The starting design was a nanobody (VHH) of 112 residues, modelled against a cyclodeaminase/cyclohydrolase family protein from Bacillota. The effect of each mutation was inferred from structure prediction, so poses and outcomes alike were computed, not measured.

Target sequence: MNLSNFMDDLRAATGAPGGGAAAAVAGAMGCALFQMVAGVTLSLPRFTEGRDKLEEIRLASERLHTRLLALADEDANAYRKVEAAFKMPRTTAAEKAQRRKSMQEAFTGATESPLRTVDACIEAMALLPGLLKYGNPNAITDIAVGFLMLDAAVCGAAMNAEINLGSIKDEEFKTASSRALESARKQAEGHRPQLSAAMEQAGLQPLK

Starting nanobody, numbered sequentially rather than by an antibody scheme: EVQLVESGGGLVQAGGSLRLSCVASGIIVASAVLAWYRQPPGNERDWVATIRGGLIDYADSVKGRFTVSRDNAKNTLYLQMNSLEPEDTATYYCWDDIKEIWGQGTLVTVSS

Folding the sequences together gives this model.
Amino acid sequence: MNLSNFMDDLRAATGAPGGGAAAAVAGAMGCALFQMVAGVTLSLPRFTEGRDKLEEIRLASERLHTRLLALADEDANAYRKVEAAFKMPRTTAAEKAQRRKSMQEAFTGATESPLRTVDACIEAMALLPGLLKYGNPNAITDIAVGFLMLDAAVCGAAMNAEINLGSIKDEEFKTASSRALESARKQAEGHRPQLSAAMEQAGLQPLK
Amino acid sequence: EVQLVESGGGLVQAGGSLRLSCVASGIIVASAVLAWYRQPPGNERDWVATIRGGLIDYADSVKGRFTVSRDNAKNTLYLQMNSLEPEDTATYYCWDDIKEIWGQGTLVTVSS
Repeated sequence: MNLSNFMDDLRAATGAPGGGAAAAVAGAMGCALFQMVAGVTLSLPRFTEGRDKLEEIRLASERLHTRLLALADEDANAYRKVEAAFKMPRTTAAEKAQRRKSMQEAFTGATESPLRTVDACIEAMALLPGLLKYGNPNAITDIAVGFLMLDAAVCGAAMNAEINLGSIKDEEFKTASSRALESARKQAEGHRPQLSAAMEQAGLQPLK
Repeated sequence: EVQLVESGGGLVQAGGSLRLSCVASGIIVASAVLAWYRQPPGNERDWVATIRGGLIDYADSVKGRFTVSRDNAKNTLYLQMNSLEPEDTATYYCWDDIKEIWGQGTLVTVSS
């Protein structure tokens, strides 16, 4: 993904890429920062404790970064499928039925994409304790910025998933999706005290 | 319970304008797939426009003359009808595409 091209597409007067794609890119940036901190710490021989954990974090951050960039494209494509279904003909009873089926499939896909973004970001946030414990203390601001990017991504992607649930008939899917989003929010919130404490130790204002 | 209540219909001269309202309860207009239909006297209901989020689609016969909008605070869907012609005479209905529910309709009569 070329950043300049993505930003041009994002600011264009078009429906895609939009806020869901932007959330996925924010998450990818968060992962990139986590990966960078792990890698920089591993490059310094004086950091001897937890090197196997840092390597796991570096590899996980790399995988999640790549996944989140792919999810930005998936989100844009899901929106285009909603747009296409929205414009399907509705003159005959057969056309109305096919359009209704396609709309439900498209709204489901448009919900699944931001749900996957949320899941990937929550997985990335789980790397935070290891980074705080074993990462170079001089990188605390990069860790904090990385977490804030992931948090913005979770909140943004959650909104994109939620807005689509009102358009979906499948009640089992809606219930499962709502439960997944609530669980994700609790997990994201659960990381904030540990990060705030580390920031305070470094002389920074805590998260709030 | 989902309910859609149209209002704003009436008599108008050709070339005039009229604004229809559809007040919704039991759904959130901001996230719904809502449509306007119209039924000319003696005819079947014809699709006029559909809105979902930022996506709006119009029937060819009304493009450029009719505009769909929402007021999320009032949970209300609007149809602004400009440059009205006698052929626009119909009962206008609000439709929830997901819940498959019609409003009661509001009559628009365009005199020449």

The nanobody lay across a largely helical surface. In CDR1, Ser31 touched the target's Ile163, and Val33 met its Met103 and Phe107. CDR2 gathered around the target's Phe86, with framework Trp47 against the target's Arg90 loop. In CDR3, Asp97 and Glu100 faced the target's basic Arg99, Arg100 and Lys169. This design was the initial baseline.

The variant p.Ile98Leu with p.Glu100Gly came out far behind in the prediction, with no reliable pose. In CDR3, Ile98 had rested on the target's Ser167 and Lys169, while Glu100 formed salt bridges to its Arg100 and Lys169. Glycine offers no charge and loosens the backbone, either of which could have mattered.

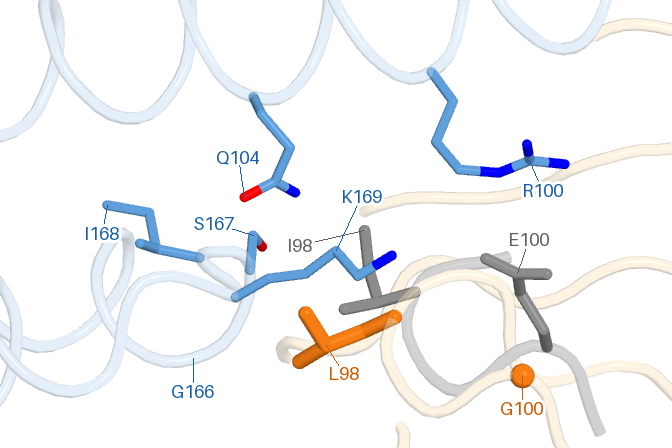
Mutations p.Ile98Leu and p.Glu100Gly near the target's Arg100, Ser167 and Lys169, with old side chains gray, new ones orange and target residues blue. The close-ups each come from a single predicted structure, whose polar contacts are dashed; only those that persist from model to model count as bonds in the text.

Combining p.Ser31Tyr, p.Ile56Thr and p.Ile98Leu left the prediction about level, and the baseline stood. Tyr31 kept the contact with the target's Ile163 and the backbone hydrogen bond to its Ser167, and also reached Gly166. In CDR2, Thr56 gained a backbone hydrogen bond to the target's Lys87. Leu98 kept isoleucine's partners, which pointed to Gly100 as the likelier problem earlier.

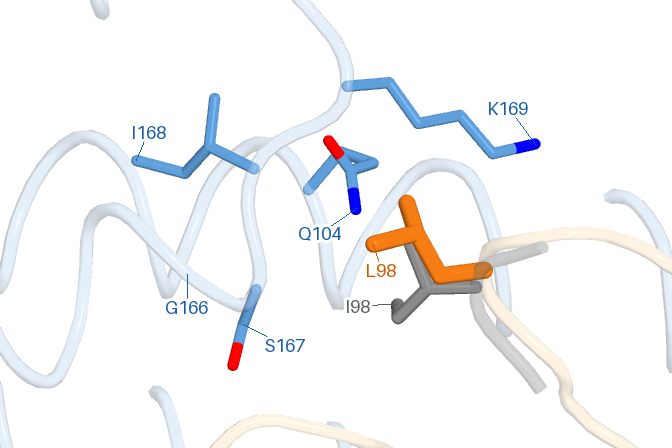
Mutation p.Ile98Leu beside the target's Ser167 and Lys169.

Together, p.Arg52Leu and p.Asp57Tyr were expected to hurt badly, and the pose became uncertain. Arg52 had lain against the target's Phe86 and Phe107 while hydrogen bonding to its Asn164 and Ser167, a double role leucine cannot fill. Tyrosine also removed the charge that had paired Asp57 with the target's Arg90.

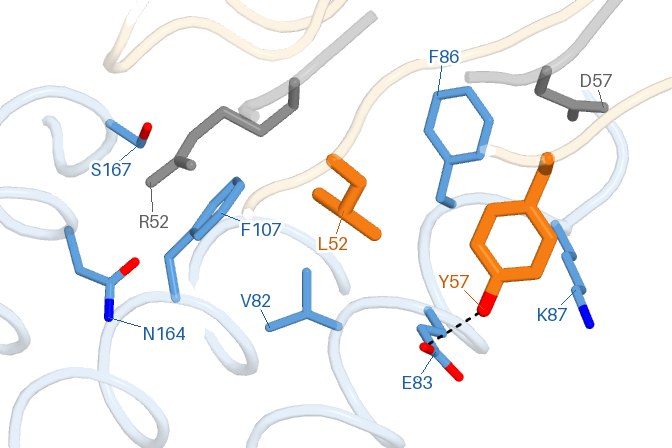
Mutations p.Arg52Leu and p.Asp57Tyr near the target's Phe86, Phe107 and Asn164.

A variant carrying p.Ala32Val, p.Val33Ala and p.Arg52Phe came out behind, without a dependable pose. Ala32 had made no lasting contact. Alanine at 33 offered less surface to the target's Met103 and Phe107, and phenylalanine could not supply Arg52's hydrogen bonds, so either might have contributed.

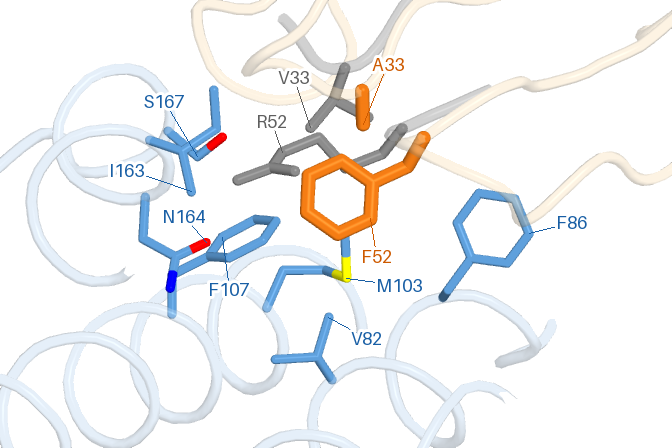
Mutations p.Arg52Phe and p.Val33Ala near the target's Met103, Phe107 and Asn164.

With p.Val33Gln, p.Ile51Tyr and p.Asp57Glu, the design fell far behind and could not be placed confidently. Glutamine put a polar amide where Val33 had met hydrophobic target residues. Tyrosine added bulk where CDR2's Ile51 had only grazed the target's Phe86, and glutamate lengthened the acid facing its Arg90. Their effects could not be separated.

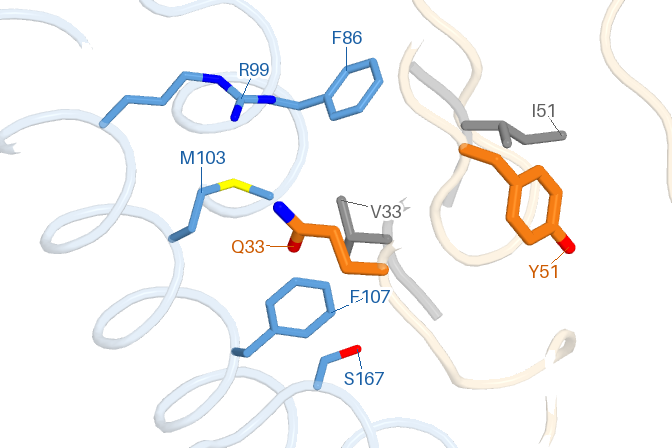
Mutations p.Val33Gln and p.Ile51Tyr near the target's Phe86, Met103 and Phe107.

The pair p.Leu55Asn and p.Asp97Ile was expected to hurt greatly, and no trustworthy pose emerged. Leu55 had covered the target's Tyr79, Val82, Glu83 and Phe86, a patch probably ill suited to a small amide. Isoleucine could not reproduce Asp97's salt bridges to the target's Arg99 and Arg100.

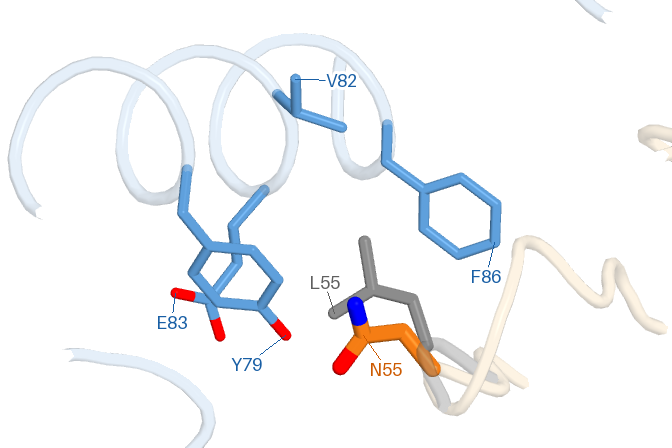
Mutation p.Leu55Asn, laid onto the baseline's pose, beside the target's Tyr79, Val82, Glu83 and Phe86.

Introducing p.Leu55Thr and p.Ile56Asp put the design far behind, its placement unresolved. Threonine is shorter and more polar than leucine and may have covered the target's Phe86 helix poorly. Aspartate added a charge where Ile56 had only brushed that ring.

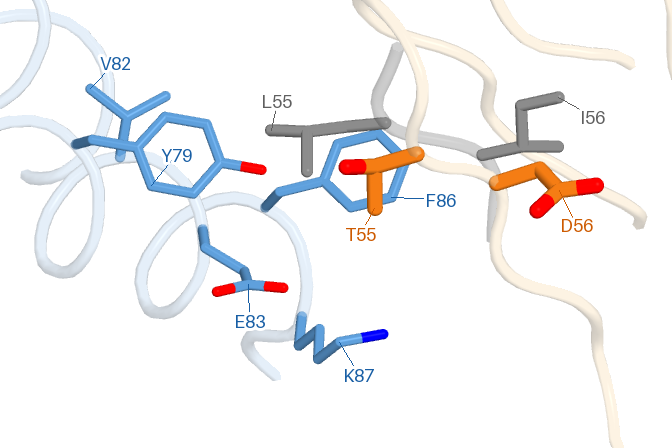
Mutations p.Leu55Thr and p.Ile56Asp near the target's Glu83, Phe86 and Lys87.

The mutations p.Ser31Val and p.Asp57Gln made little predicted difference and were not retained. Val31 still touched the target's Ile163, although the hydrogen bonds from binder positions 31 and 52 to its Ser167 disappeared. Gln57 replaced the salt bridge to the target's Arg90 with a hydrogen bond, suggesting that a neutral polar partner could suffice.

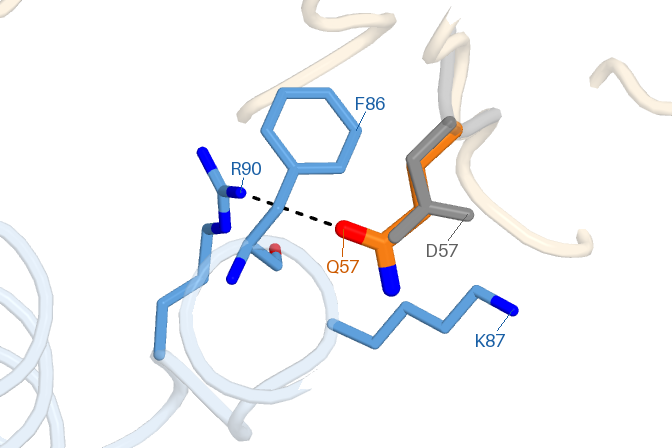
Mutation p.Asp57Gln beside the target's Phe86 and Arg90.

A large predicted setback followed p.Ser31Phe, p.Val33Leu and p.Glu100Gln, with no credible pose. Both CDR1 side chains grew, at positions facing the target's Ile163, Met103 and Phe107. Glutamine kept Glu100's shape but lacked its charge, plausibly a drawback beside the target's Arg100 and Lys169.

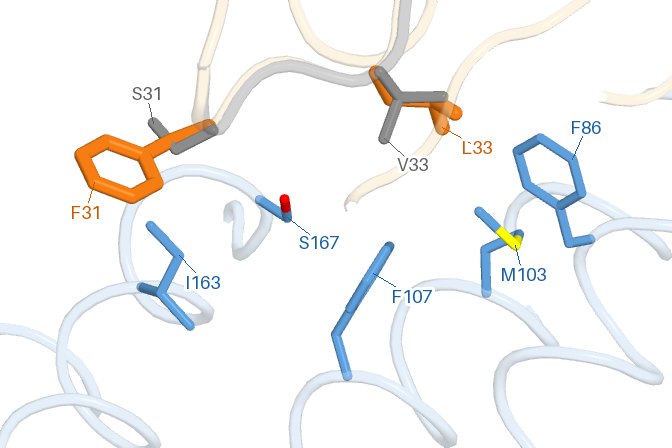
Mutations p.Ser31Phe and p.Val33Leu, laid onto the baseline's pose, near the target's Met103, Phe107 and Ile163.

The combination of p.Arg52Phe, p.Asp57Trp and p.Asp97Gln came out far behind, leaving the pose in doubt. It removed the binder's charges opposite the target's Arg90, Arg99 and Arg100, along with the group that had hydrogen bonded to its Asn164. Extra aromatic surface apparently did not compensate.

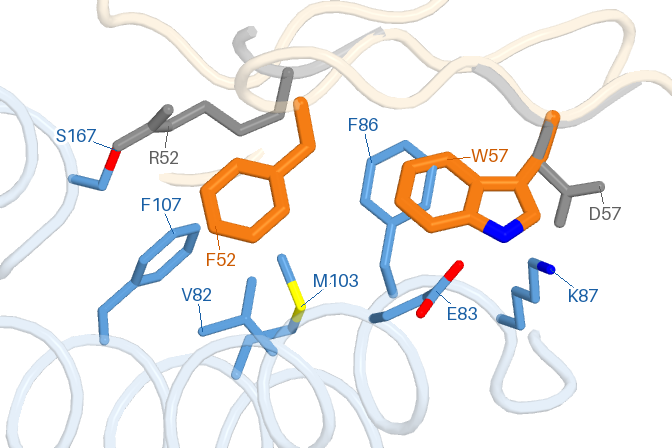
Mutations p.Arg52Phe and p.Asp57Trp, laid onto the baseline's pose, near the target's Phe86 and Phe107.

Pairing p.Arg52Trp with p.Asp57Gly was expected to hurt. Trp52 spread onto the target's Tyr79, Val82 and Ala110 and kept a hydrogen bond to Ser167, but not to Asn164. The target's Arg90 gained contact with the binder's Tyr37 yet lost its polar bonds to Asp57 and Thr50. The binder's Val33 left the target's Met103, and its Lys63 approached the target's like-charged Lys87. Broader packing seemingly failed to offset these changes.

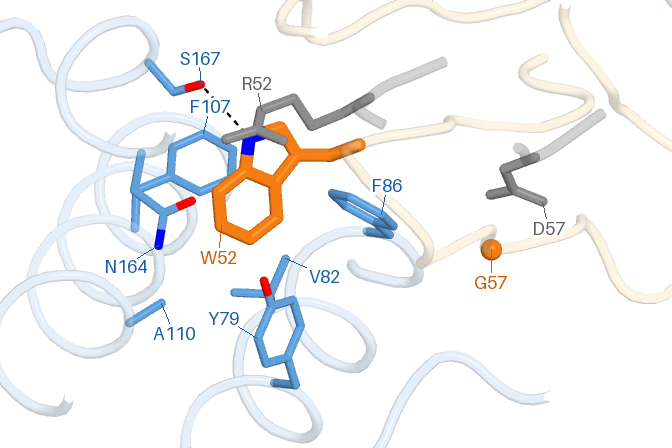
Mutations p.Arg52Trp and p.Asp57Gly with the target's Tyr79, Phe86, Phe107 and Ser167.

After p.Ala30Gly and p.Lys99Glu, the prediction was essentially unchanged, as was the baseline. Neither position, in CDR1 and CDR3 respectively, touched the target consistently before or after, which probably explained why even a charge reversal mattered little.

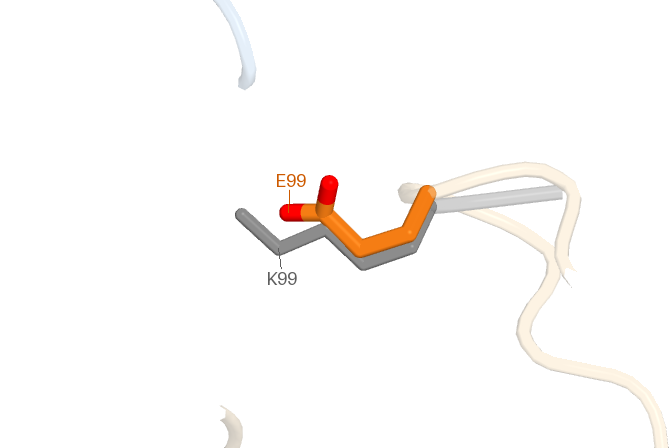
Mutation p.Lys99Glu, with no target residue near enough to draw.

The variant with p.Leu55Asn, p.Ile98Gln and p.Glu100Asp trailed far behind and yielded no convincing pose. Amides replaced the hydrophobic side chains that had met the target's Phe86 and Lys169. Aspartate preserved Glu100's charge but may have been too short for its salt bridges.

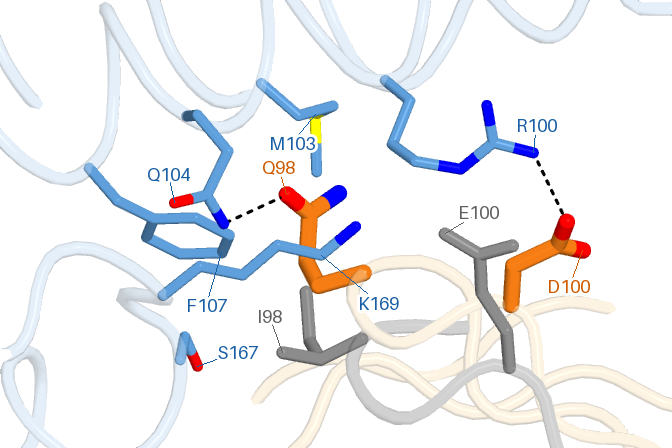
Mutations p.Ile98Gln and p.Glu100Asp near the target's Arg100, Ser167 and Lys169.

Taken together, p.Ile56Leu, p.Asp57Phe and p.Asp97Tyr were expected to hurt severely, and the model settled on no pose. The swap at peripheral position 56 was conservative. The others placed rings where acids had paired with the target's Arg90, Arg99 and Arg100, the more plausible cause.

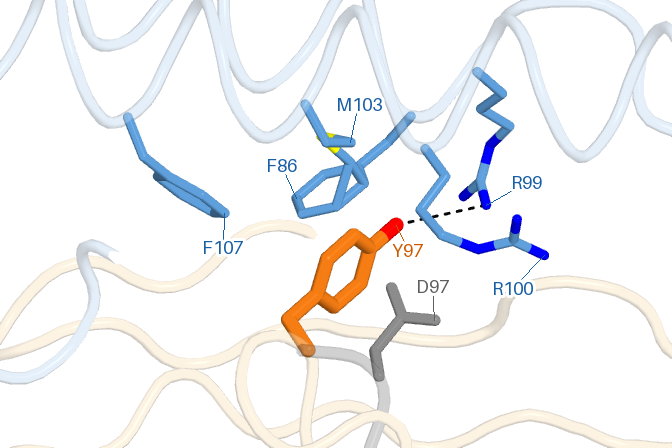
Mutation p.Asp97Tyr near the target's Arg99 and Arg100.

Making p.Ser31Gln, p.Arg52Leu and p.Leu55Tyr sent the design far behind, with no secure placement. Position 31, beside the target's Ile163, had tolerated other residues. Suspicion therefore fell on losing Arg52's hydrogen bonds, or on tyrosine crowding the target helix where Leu55 had fitted.

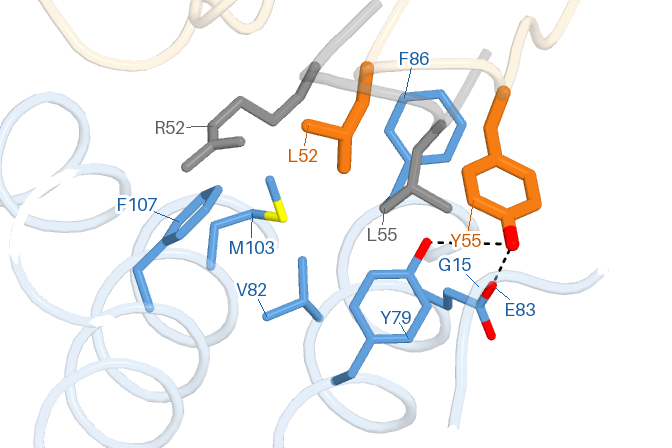
Mutations p.Leu55Tyr and p.Arg52Leu near the target's Tyr79, Phe86 and Phe107.

The variant p.Ser31Lys, p.Val33Leu and p.Asp97Glu came out ahead and became the baseline. Lys31 stayed on the target's Ile163 without the backbone bond to Ser167. Leu33 shifted from the target's Met103 and Phe107 to Phe86. Glu97 kept the salt bridge to the target's Arg99 but lost the links to Arg100. These contacts did not clearly explain the gain, and no mutation could be credited alone. Leu33 had also appeared in a variant that fell far behind, so its partners evidently mattered.

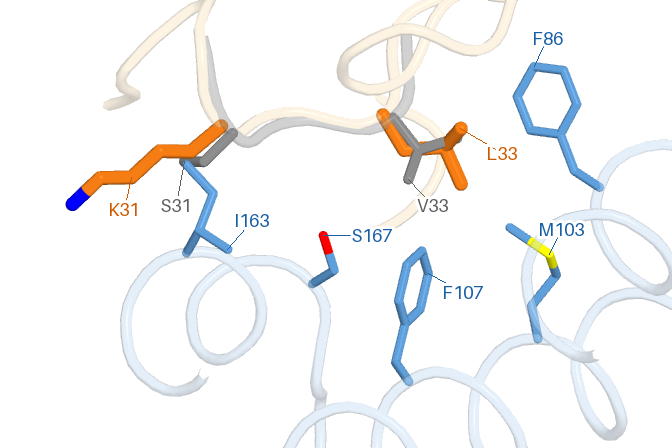
Mutations p.Val33Leu and p.Ser31Lys near the target's Phe86, Met103 and Ile163.

On that baseline, p.Lys31Arg, p.Leu55Ala and p.Glu100Asp were expected to hurt heavily, and confidence in the pose was lost. Arginine conserved the charge beside the target's Ile163. Alanine, however, removed most of the side chain lying on its Glu83 and Phe86, and aspartate shortened the acid paired with its Lys169. Either truncation could have been responsible.

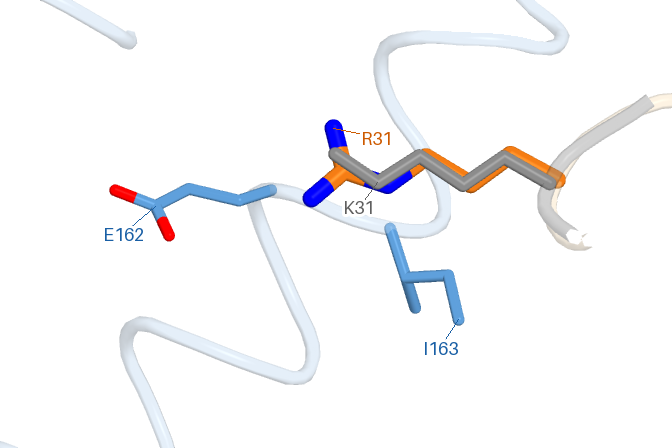
Mutation p.Lys31Arg beside the target's Glu162 and Ile163.

Adding p.Lys31Tyr and p.Lys99Trp to the baseline was expected to help, and both were carried forward. Tyr31 touched the target's Ile163 as lysine had. Where Lys99 had made no lasting contact, Trp99 lay against the target's Lys169 and hydrogen bonded to its Gly166 backbone. Neighbouring Ile98 gained contact with the target's Phe107 and a backbone bond to Lys169, while Arg52 lost its bond to Ser167. The new contacts suggested tryptophan as the main contributor, though it was not tested alone.

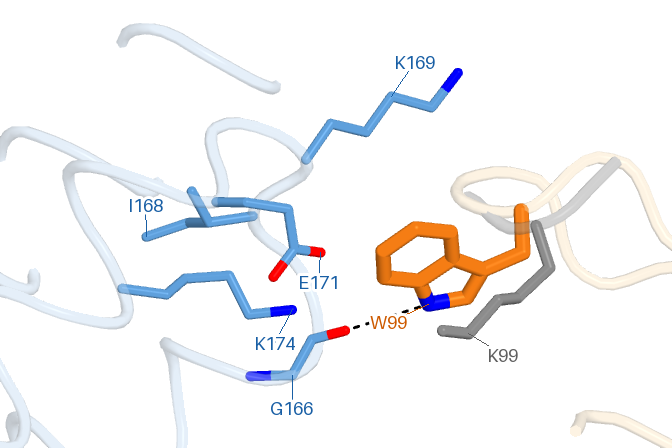
Mutation p.Lys99Trp beside the target's Gly166 and Lys169.

This was the best design overall, carrying p.Ser31Tyr, p.Val33Leu, p.Asp97Glu and p.Lys99Trp relative to the start. It came out far ahead of the starting nanobody, although its predicted interface was only moderately confident.

Final sequence: EVQLVESGGGLVQAGGSLRLSCVASGIIVAYALLAWYRQPPGNERDWVATIRGGLIDYADSVKGRFTVSRDNAKNTLYLQMNSLEPEDTATYYCWDEIWEIWGQGTLVTVSS

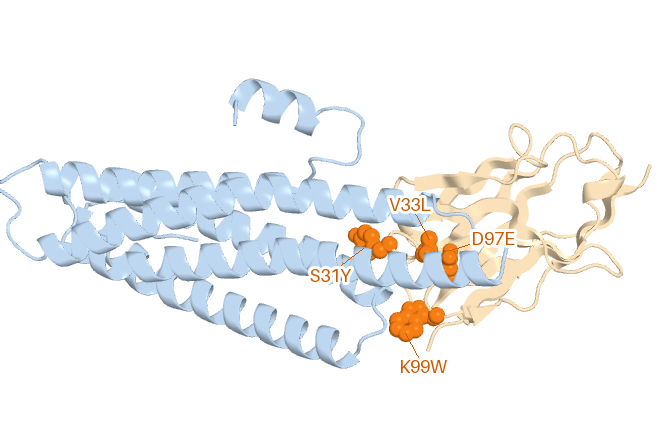
The final complex, with the target pale blue, the binder pale orange and side chains that differ from the start as orange spheres.

Because mutations always came in groups, the preference at each position remained an inference. The predictions favored covering the target's Phe86, Met103 and Phe107 with the binder's Leu33, Leu55 and Ile98, alongside Arg52, which combined packing with a hydrogen bond to the target's Asn164. At the target's Arg90, they favored Trp47, Thr50 and a polar partner at 57, either aspartate or glutamine. In CDR3, they favored acids at 97 and 100 facing the target's Arg99, Arg100 and Lys169, with tryptophan at 99 reaching its Gly166 and Lys169. Binder position 31 accepted varied side chains against the target's Ile163. The changes to avoid, on these predictions, were replacing Arg52 or Leu55, putting aromatics at 57, neutralizing 97 or 100, and shortening Glu100.